# A minibinder for an Alkalihalophilus Fido domain-containing protein

Target, a Fido domain-containing protein from Alkalihalophilus: MQVKEYKPSSYNLDAYPILFELENHMRDTIFLNKKYYDPKDIPHVMTFSMLYLQLQKQYSKGNRAFSHLMLAFIEKSLPIRNKVCHMEEITEDEFDTLELCLKLVRIGIKNRDYKFNK

Starting binder, 67 residues: MARRESREEFQNFVRMIIREFREFLERLEREGADDEEEIERAMERLEGNIDEKVERFFERRAERRRQ

Here is the predicted structure of the unmutated complex.
């Protein structure tokens, strides 16, 4: 008799690499400019929500590495990420929100290079 | 099957958004834009327009699914 096998939703499976890349872009951006952060105030481990709050704090100080639109989509992604982490099935709209968030963040990183390097 | 059609529609929508950002940047470069405050205001207008298009895209998709 074989053990029952479970298969996660394909949206949840596909969400993991999106969230992985998104979180790394958020981490990289937090540490991009020392003007906007104090190392003593940053925990060793940051959850997605803590990364967002730090980015929002930096935005309030004038950091435009992520635009208001990008931060808004990162905020929309918070509950969706929590569902993925809690093994809750996400909908197509939720998955598309995550994908759009990542695409916008990628555009923002490219635009950052334009503004400051050319 | 329905997922593939929805995926293709979404991918086309994302490509349109990317094209709008690219065209915006090309216009800035062509015009030699260098006023950071004016560039920021122009970007905010573009992003506001994109936010409206995103809202409309998901509203239309939700409407079609109710019908």
């Amino acid at each position: 008799m074989q053990v029952k096998e479970y298969k996660p939703s394909s949206y949840n499976l596909d969400a993991y690499p999106i969230l992985f890349e998104l979180e790394n872009h958020m981490r990289d951006t937090i540490f991009l400019n020392k003007k906007y952060y104090d190392p003593k105030d940053i925990p060793h481990v940051m959850t997605f929500s803590m990364l967002y709050l730090q980015l929002q704090k930096q935005y309030s100080k004038g950091n435009r590495a992520f635009s208001h639109l990008m931060l808004a989509f990162i905020e929309k992604s918070l509950p969706i990420r929590n569902k993925v982490c809690h093994m809750e099935e996400i909908t197509e709209d939720e998955f598309d929100t995550l994908e759009l968030c990542l695409k916008l963040v990628r555009i923002g990183i490219k635009n950052r290079d334009y503004k400051f390097n050319k | 099957m329905a997922r593939r059609e929805s995926r293709e529609e979404f991918q086309n929508f994302v490509r349109m958004i990317i094209r709008e950002f690219r065209e915006f940047l090309e216009r800035l470069e062509r015009e030699g834009a260098d006023d950071e405050e004016e560039i920021e205001r122009a970007m905010e207008r573009l992003e506001g327009n994109i936010d409206e298009k995103v809202e409309r895209f998901f509203e239309r998709r939700a409407e079609r699914r109710r019908q």

The binder lays two helices across a mostly helical site. At one end, its arginines meet an acidic patch formed by target E92, D93, D96 and E99. The middle offers nonpolar target residues, including L69, F73, L100 and I107, and the far end holds target N111 and Y114.

All structures here are modeled, and their effects on binding are estimates that no experiment has tested. Each variant mutates the incumbent, the best design so far, and is compared with it. Residues belong to the binder unless marked as the target's.

## Helix 1 and the middle of the site

Are F to K at position 10 and F to L at position 58 bad news for binding?

Prediction: Yes, binding suffers greatly. In the incumbent, F10 on helix 1 rests against target D96, E99 and L100, while F58 on helix 2 covers target D93 and D96. The variant cannot be placed reliably. Losing both broad rings probably removes important packing, though neither mutation is tested alone.

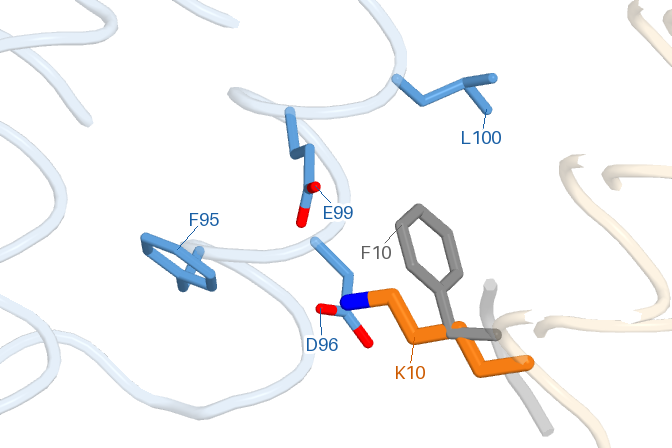
F to K at position 10, overlaid on the earlier pose, with the old side chain gray, the new one orange, and target F95, D96, E99 and L100 blue. In every panel, a dashed line is a polar contact in that particular model; only those that persist from model to model count as bonds in the text.

Weaker or stronger: the binder with F to W at position 10 and R to K at position 65?

Prediction: Weaker. W10 still lies against target D96 and L100 and now hydrogen-bonds to target E99, but Q11 loses its own bond to that residue, and R3 stops packing against target Y11. K65 keeps the salt bridge to target E92 and drops the one to target D93. The bulkier ring may disturb its neighbors, and lysine may span adjacent acids less well than arginine.

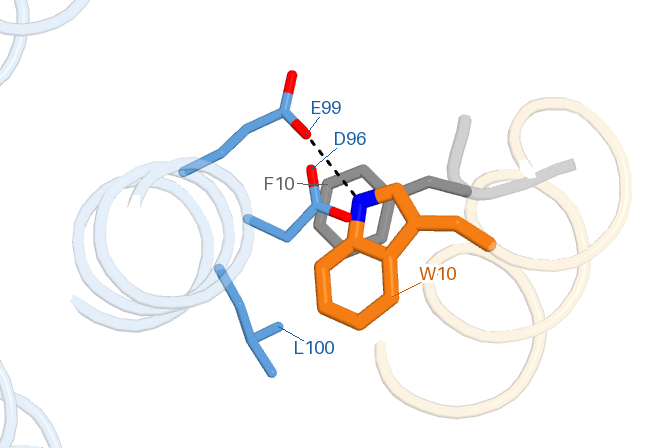
F to W at position 10, beside target D96, E99 and L100.

Is it true that I to E at position 18 with E to L at position 20 binds more poorly than the incumbent?

Prediction: No, it binds far more strongly, and both mutations carry forward. I18 packs against target I107, whereas E18 only grazes target K103 and I107. Position 20 has no lasting target contact in either design, so the contacts do not explain the gain. Leucine might stabilize the binder's own fold, but that is conjecture.

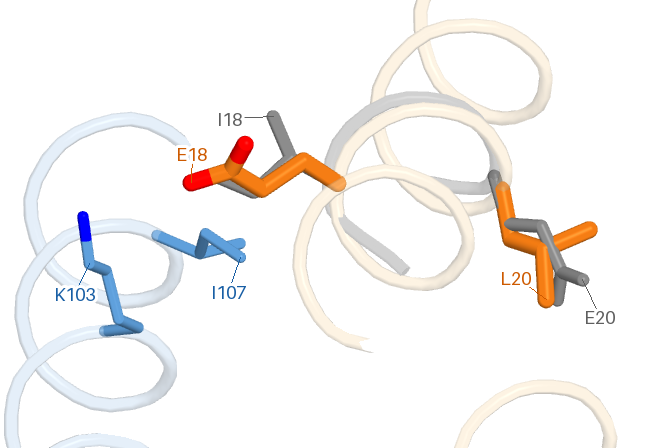
I to E at position 18 and E to L at position 20, with target K103 and I107.

## The acidic patch and its surroundings

How would R to Y at position 7 and M to T at position 43 change the interaction?

Prediction: They would weaken it. R7 forms salt bridges with target D96 and E99, while uncharged Y7 merely brushes target E92. Position 43 goes from no stable contact to a faint one with target K115. The lost charge pairing is the likelier cause.

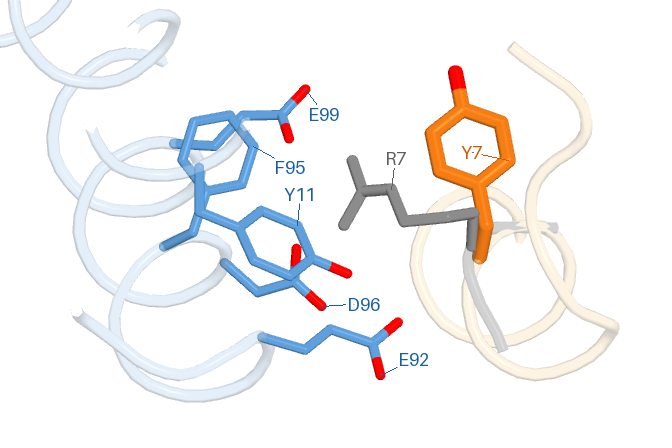
R to Y at position 7, near target E92, F95, D96 and E99.

Do I to L at position 50 and R to H at position 61 raise binding?

Prediction: They don't; they lower it sharply. I50 sits against target L69, and R61 pairs with target E92, D93 and D96. No dependable pose emerges for the variant. Histidine, shorter and mostly neutral, probably cannot serve this acidic cluster, and the altered branching at position 50 may add to the cost.

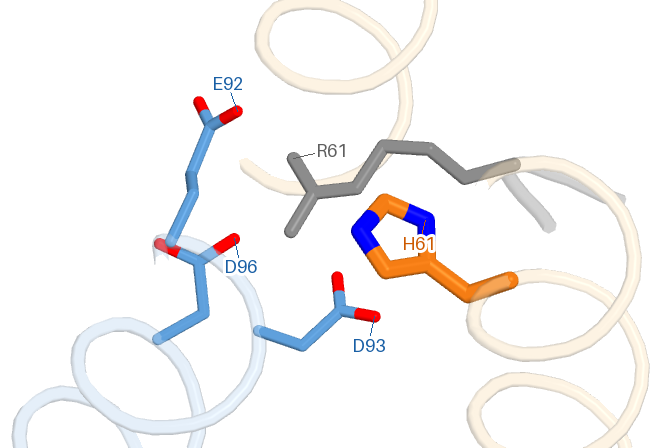
R to H at position 61, with target E92, D93 and D96.

True or false: R to K at position 3 with F to K at position 58 strengthens binding?

Prediction: False; binding gets much weaker. In the incumbent, R3 hydrogen-bonds to target S10 and Y11, and F58 lies over target D93 and D96. The variant's placement is uncertain. Lysine might seem a natural partner for those aspartates, but the result suggests that a ring's packing matters more here, with the caveat that position 3 changes too.

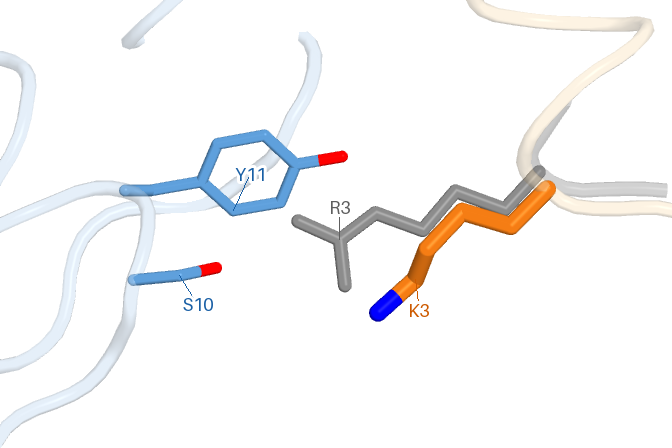
R to K at position 3, beside target S10 and Y11.

## Outlying positions and helix 2

Are R to A at position 15 and D to T at position 34 bad news for binding?

Prediction: No, the news is neutral, and the incumbent stays. Neither position 15 in helix 1 nor position 34 in the loop engages the target consistently, before or after, which probably explains the tolerance. R61 loses its packing against target E92 at no evident cost.

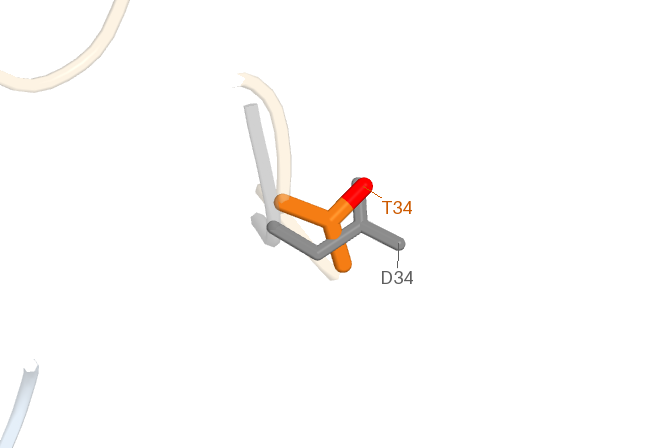
D to T at position 34, with no target residue near enough to draw.

Weaker or stronger: the binder with E to K at position 18 and V to I at position 54?

Prediction: Neither, so these mutations are not kept. I54 fits against target F73 and L100 as valine does. K18 replaces a glancing contact with a positive charge close to target K103. Unless the two mutations offset each other, the earlier gain seems not to depend on a negative charge at position 18.

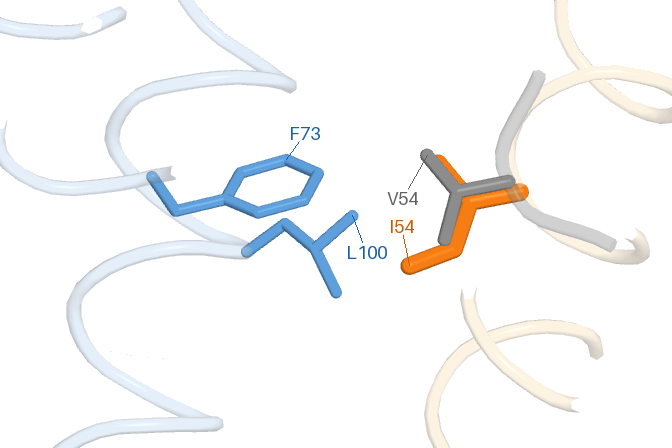
V to I at position 54, with target F73 and L100.

Is it true that E to Q at position 40 with R to Y at position 65 binds more poorly than the incumbent?

Prediction: Yes, binding falls. The salt bridge from E40 to target R64 fades to a slight touch with glutamine. Y65 offers a hydrogen bond to target E92 in place of arginine's bridges to target E92 and D93. Neutral polar groups appear to be poor substitutes at one or both positions.

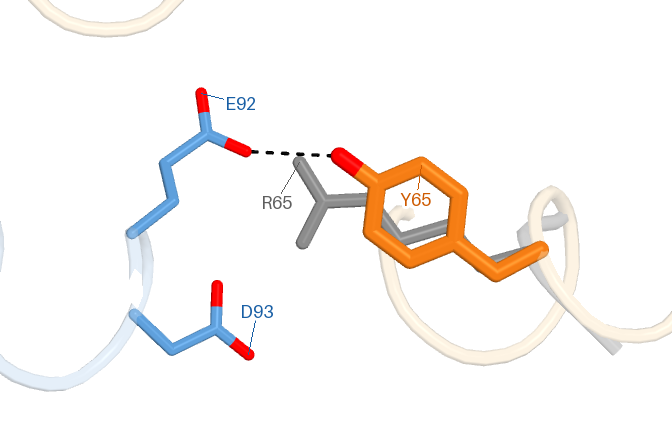
R to Y at position 65, beside target E92 and D93.

## The aromatic contacts

How would F to G at position 21 and F to R at position 58 change the interaction?

Prediction: They would weaken it greatly. F21 normally meets target L104 and I107, and F58 meets target D93 and D96; the variant has no trustworthy pose. Glycine removes the side chain and tends to loosen helices, while arginine puts a flexible, charged group where a ring was. Either could account for the loss.

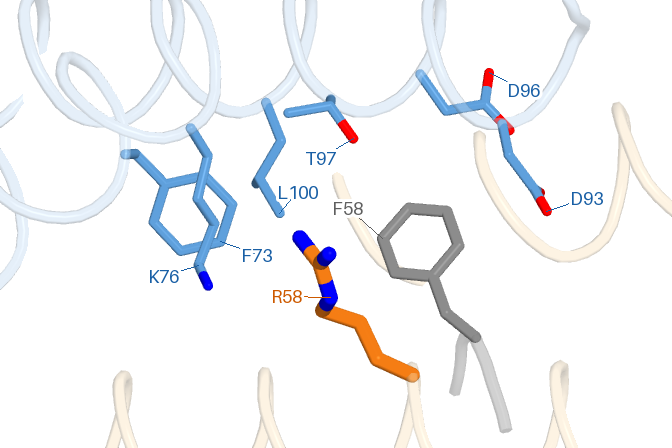
F to R at position 58, among target F73, K76, D93, D96 and L100.

Do E to L at position 29 and F to I at position 58 raise binding?

Prediction: They don't; binding drops steeply. E29 leans on target Y114 in the incumbent, and the variant is too uncertain in placement for its contacts to be read. Isoleucine keeps position 58 nonpolar, so covering target D93 and D96 may require a ring's flat shape, although L29 could share the blame.

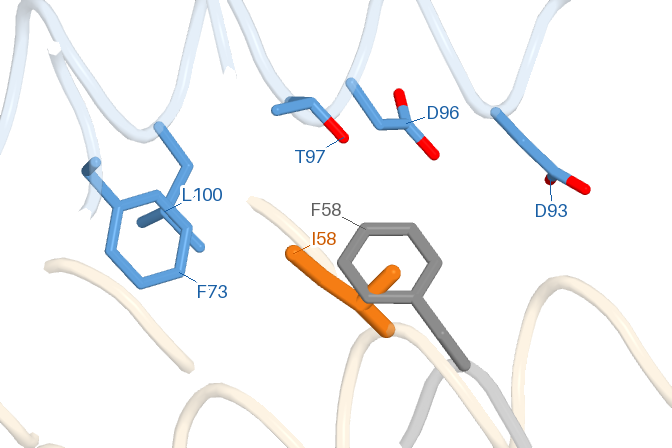
F to I at position 58, among target F73, D93, D96, T97 and L100.

True or false: F to E at position 21 with E to V at position 47 strengthens binding?

Prediction: False; binding gets far weaker. E21 still meets target I107 and gains a salt bridge to target K110, but leaves target L104. V47 gives up glutamate's hydrogen bond to target S67 and its packing against target L69. Distant contacts from R3 and S6 also disappear. The new charge pair apparently cannot repay these losses.

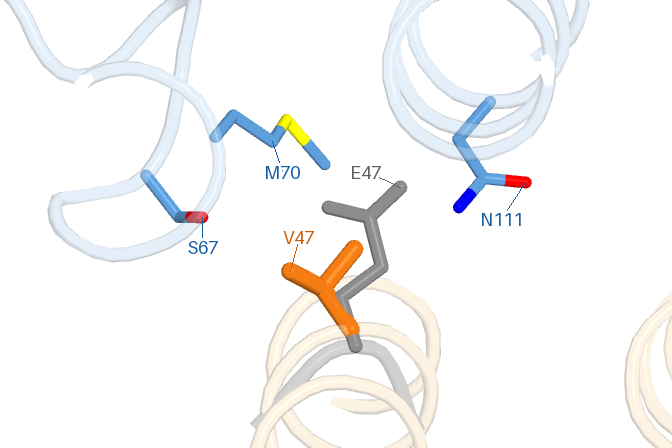
E to V at position 47, with the old binder overlaid on the new pose, near target S67, M70 and N111.

## The two ends of the interface

Are E to R at position 29 and R to L at position 61 bad news for binding?

Prediction: Yes, binding suffers badly. R29 preserves the contact with target Y114, but L61 only skims target D96 and forms none of arginine's salt bridges. R65 picks up a bridge to target D96, and F58 trades target D93 for target L100. Removing the charge at position 61 is the likelier culprit.

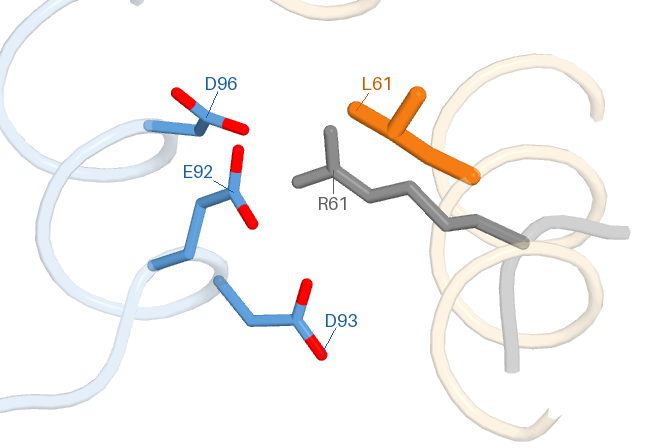
R to L at position 61, with target E92, D93 and D96.

Weaker or stronger: the binder with E to W at position 29 and R to N at position 61?

Prediction: Much weaker. The model finds no convincing placement, so whether W29 keeps glutamate's contact with target Y114 is unknown. Short, neutral asparagine cannot reproduce the salt bridges to target E92, D93 and D96, which plausibly drives the decline.

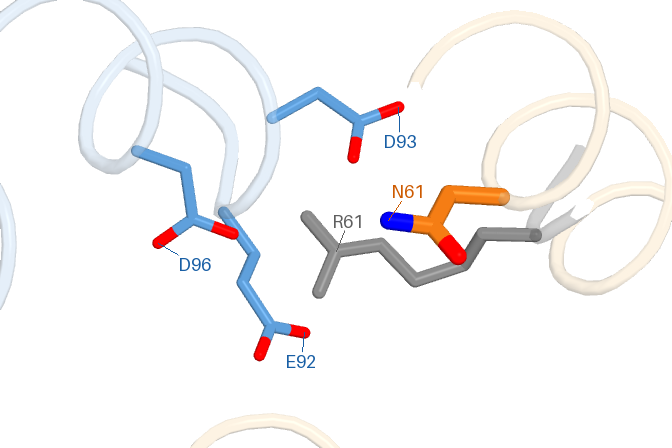
R to N at position 61, with target E92, D93 and D96.

Is it true that F to H at position 21 with R to Y at position 61 binds more poorly than the incumbent?

Prediction: Yes, by a wide margin. H21 touches target I107 and K110 and hydrogen-bonds to target N111, but loses target L104. Y61 exchanges the salt bridges for a hydrogen bond to target D96. The binder shifts, pairing E18 with target K103 while R3 and S6 lose contacts. The new polar interactions seem worth less than the packing and charge they replace.

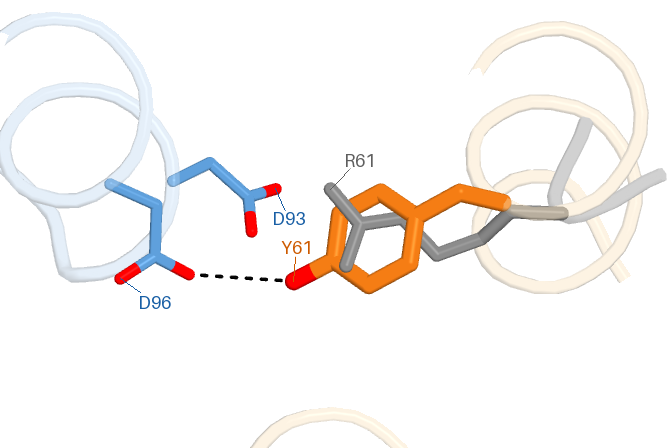
R to Y at position 61, with the old binder overlaid on the new pose, beside target D93 and D96.

How would E to R at position 47 and F to L at position 58 change the interaction?

Prediction: They would weaken it severely. The variant reverses the charge of a residue that hydrogen-bonds to target S67 and rests on target L69, and it removes the ring over target D93 and D96. Both changes may hurt, but no reliable pose is available to show how.

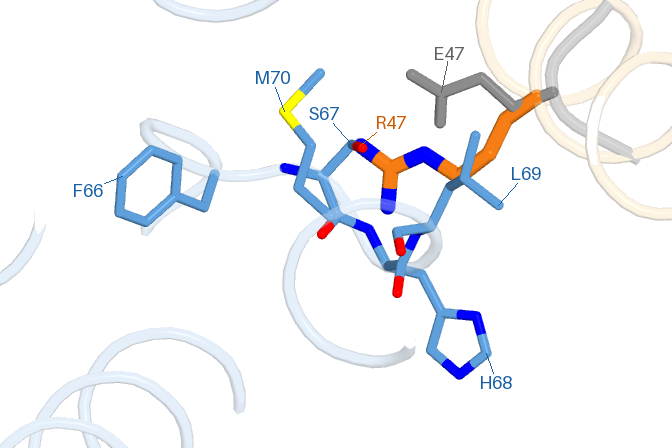
E to R at position 47, overlaid on the earlier pose, near target S67, H68, L69 and M70.

Do L to Y at position 25 and E to R at position 29 raise binding?

Prediction: They do, and both are kept. Y25 retains leucine's contact with target N111 but not with target Y114. R29 stays against target Y114 and adds a hydrogen bond to target N111. L28 and the backbone of A33 also engage target Y114, and E47 bonds to the backbone of target L69, while R3 stops packing against target Y11. A snugger fit at the far end may explain the gain, though neither mutation can claim it alone.

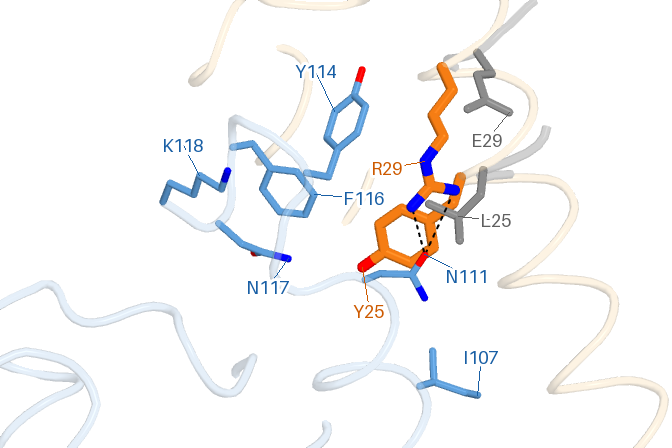
L to Y at position 25 and E to R at position 29, near target I107, N111, Y114 and F116.

## The whole interface

This last variant is the best overall, predicted to bind far better than the start. It carries I to E at position 18, E to L at position 20, L to Y at position 25 and E to R at position 29.

Final binder: MARRESREEFQNFVRMIERLFREFYERLRREGADDEEEIERAMERLEGNIDEKVERFFERRAERRRQ

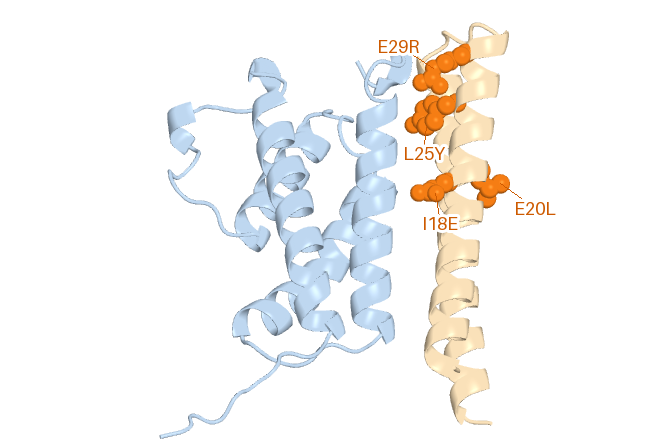
The final complex, with the target pale blue, the binder pale orange, and side chains that differ from the start as orange spheres.

At the target's acidic patch, the predictions favor long, positive arginines at positions 7, 61 and 65. They favor phenylalanine for packing at positions 10, 21 and 58, even where the ring lies over acidic residues. Along helix 2, they support keeping E40 and E47 for polar contacts and I50 for packing, with valine or isoleucine at position 54. They also favor two pairs: Y25 with R29 near target N111 and Y114, and, for less obvious reasons, E18 with L20. Positions 15 and 34 appear tolerant.

Because the mutations come in pairs, each single-position preference is an inference. The clearest things to avoid are replacing F21, F58 or R61: every variant that does so is predicted to bind far more weakly.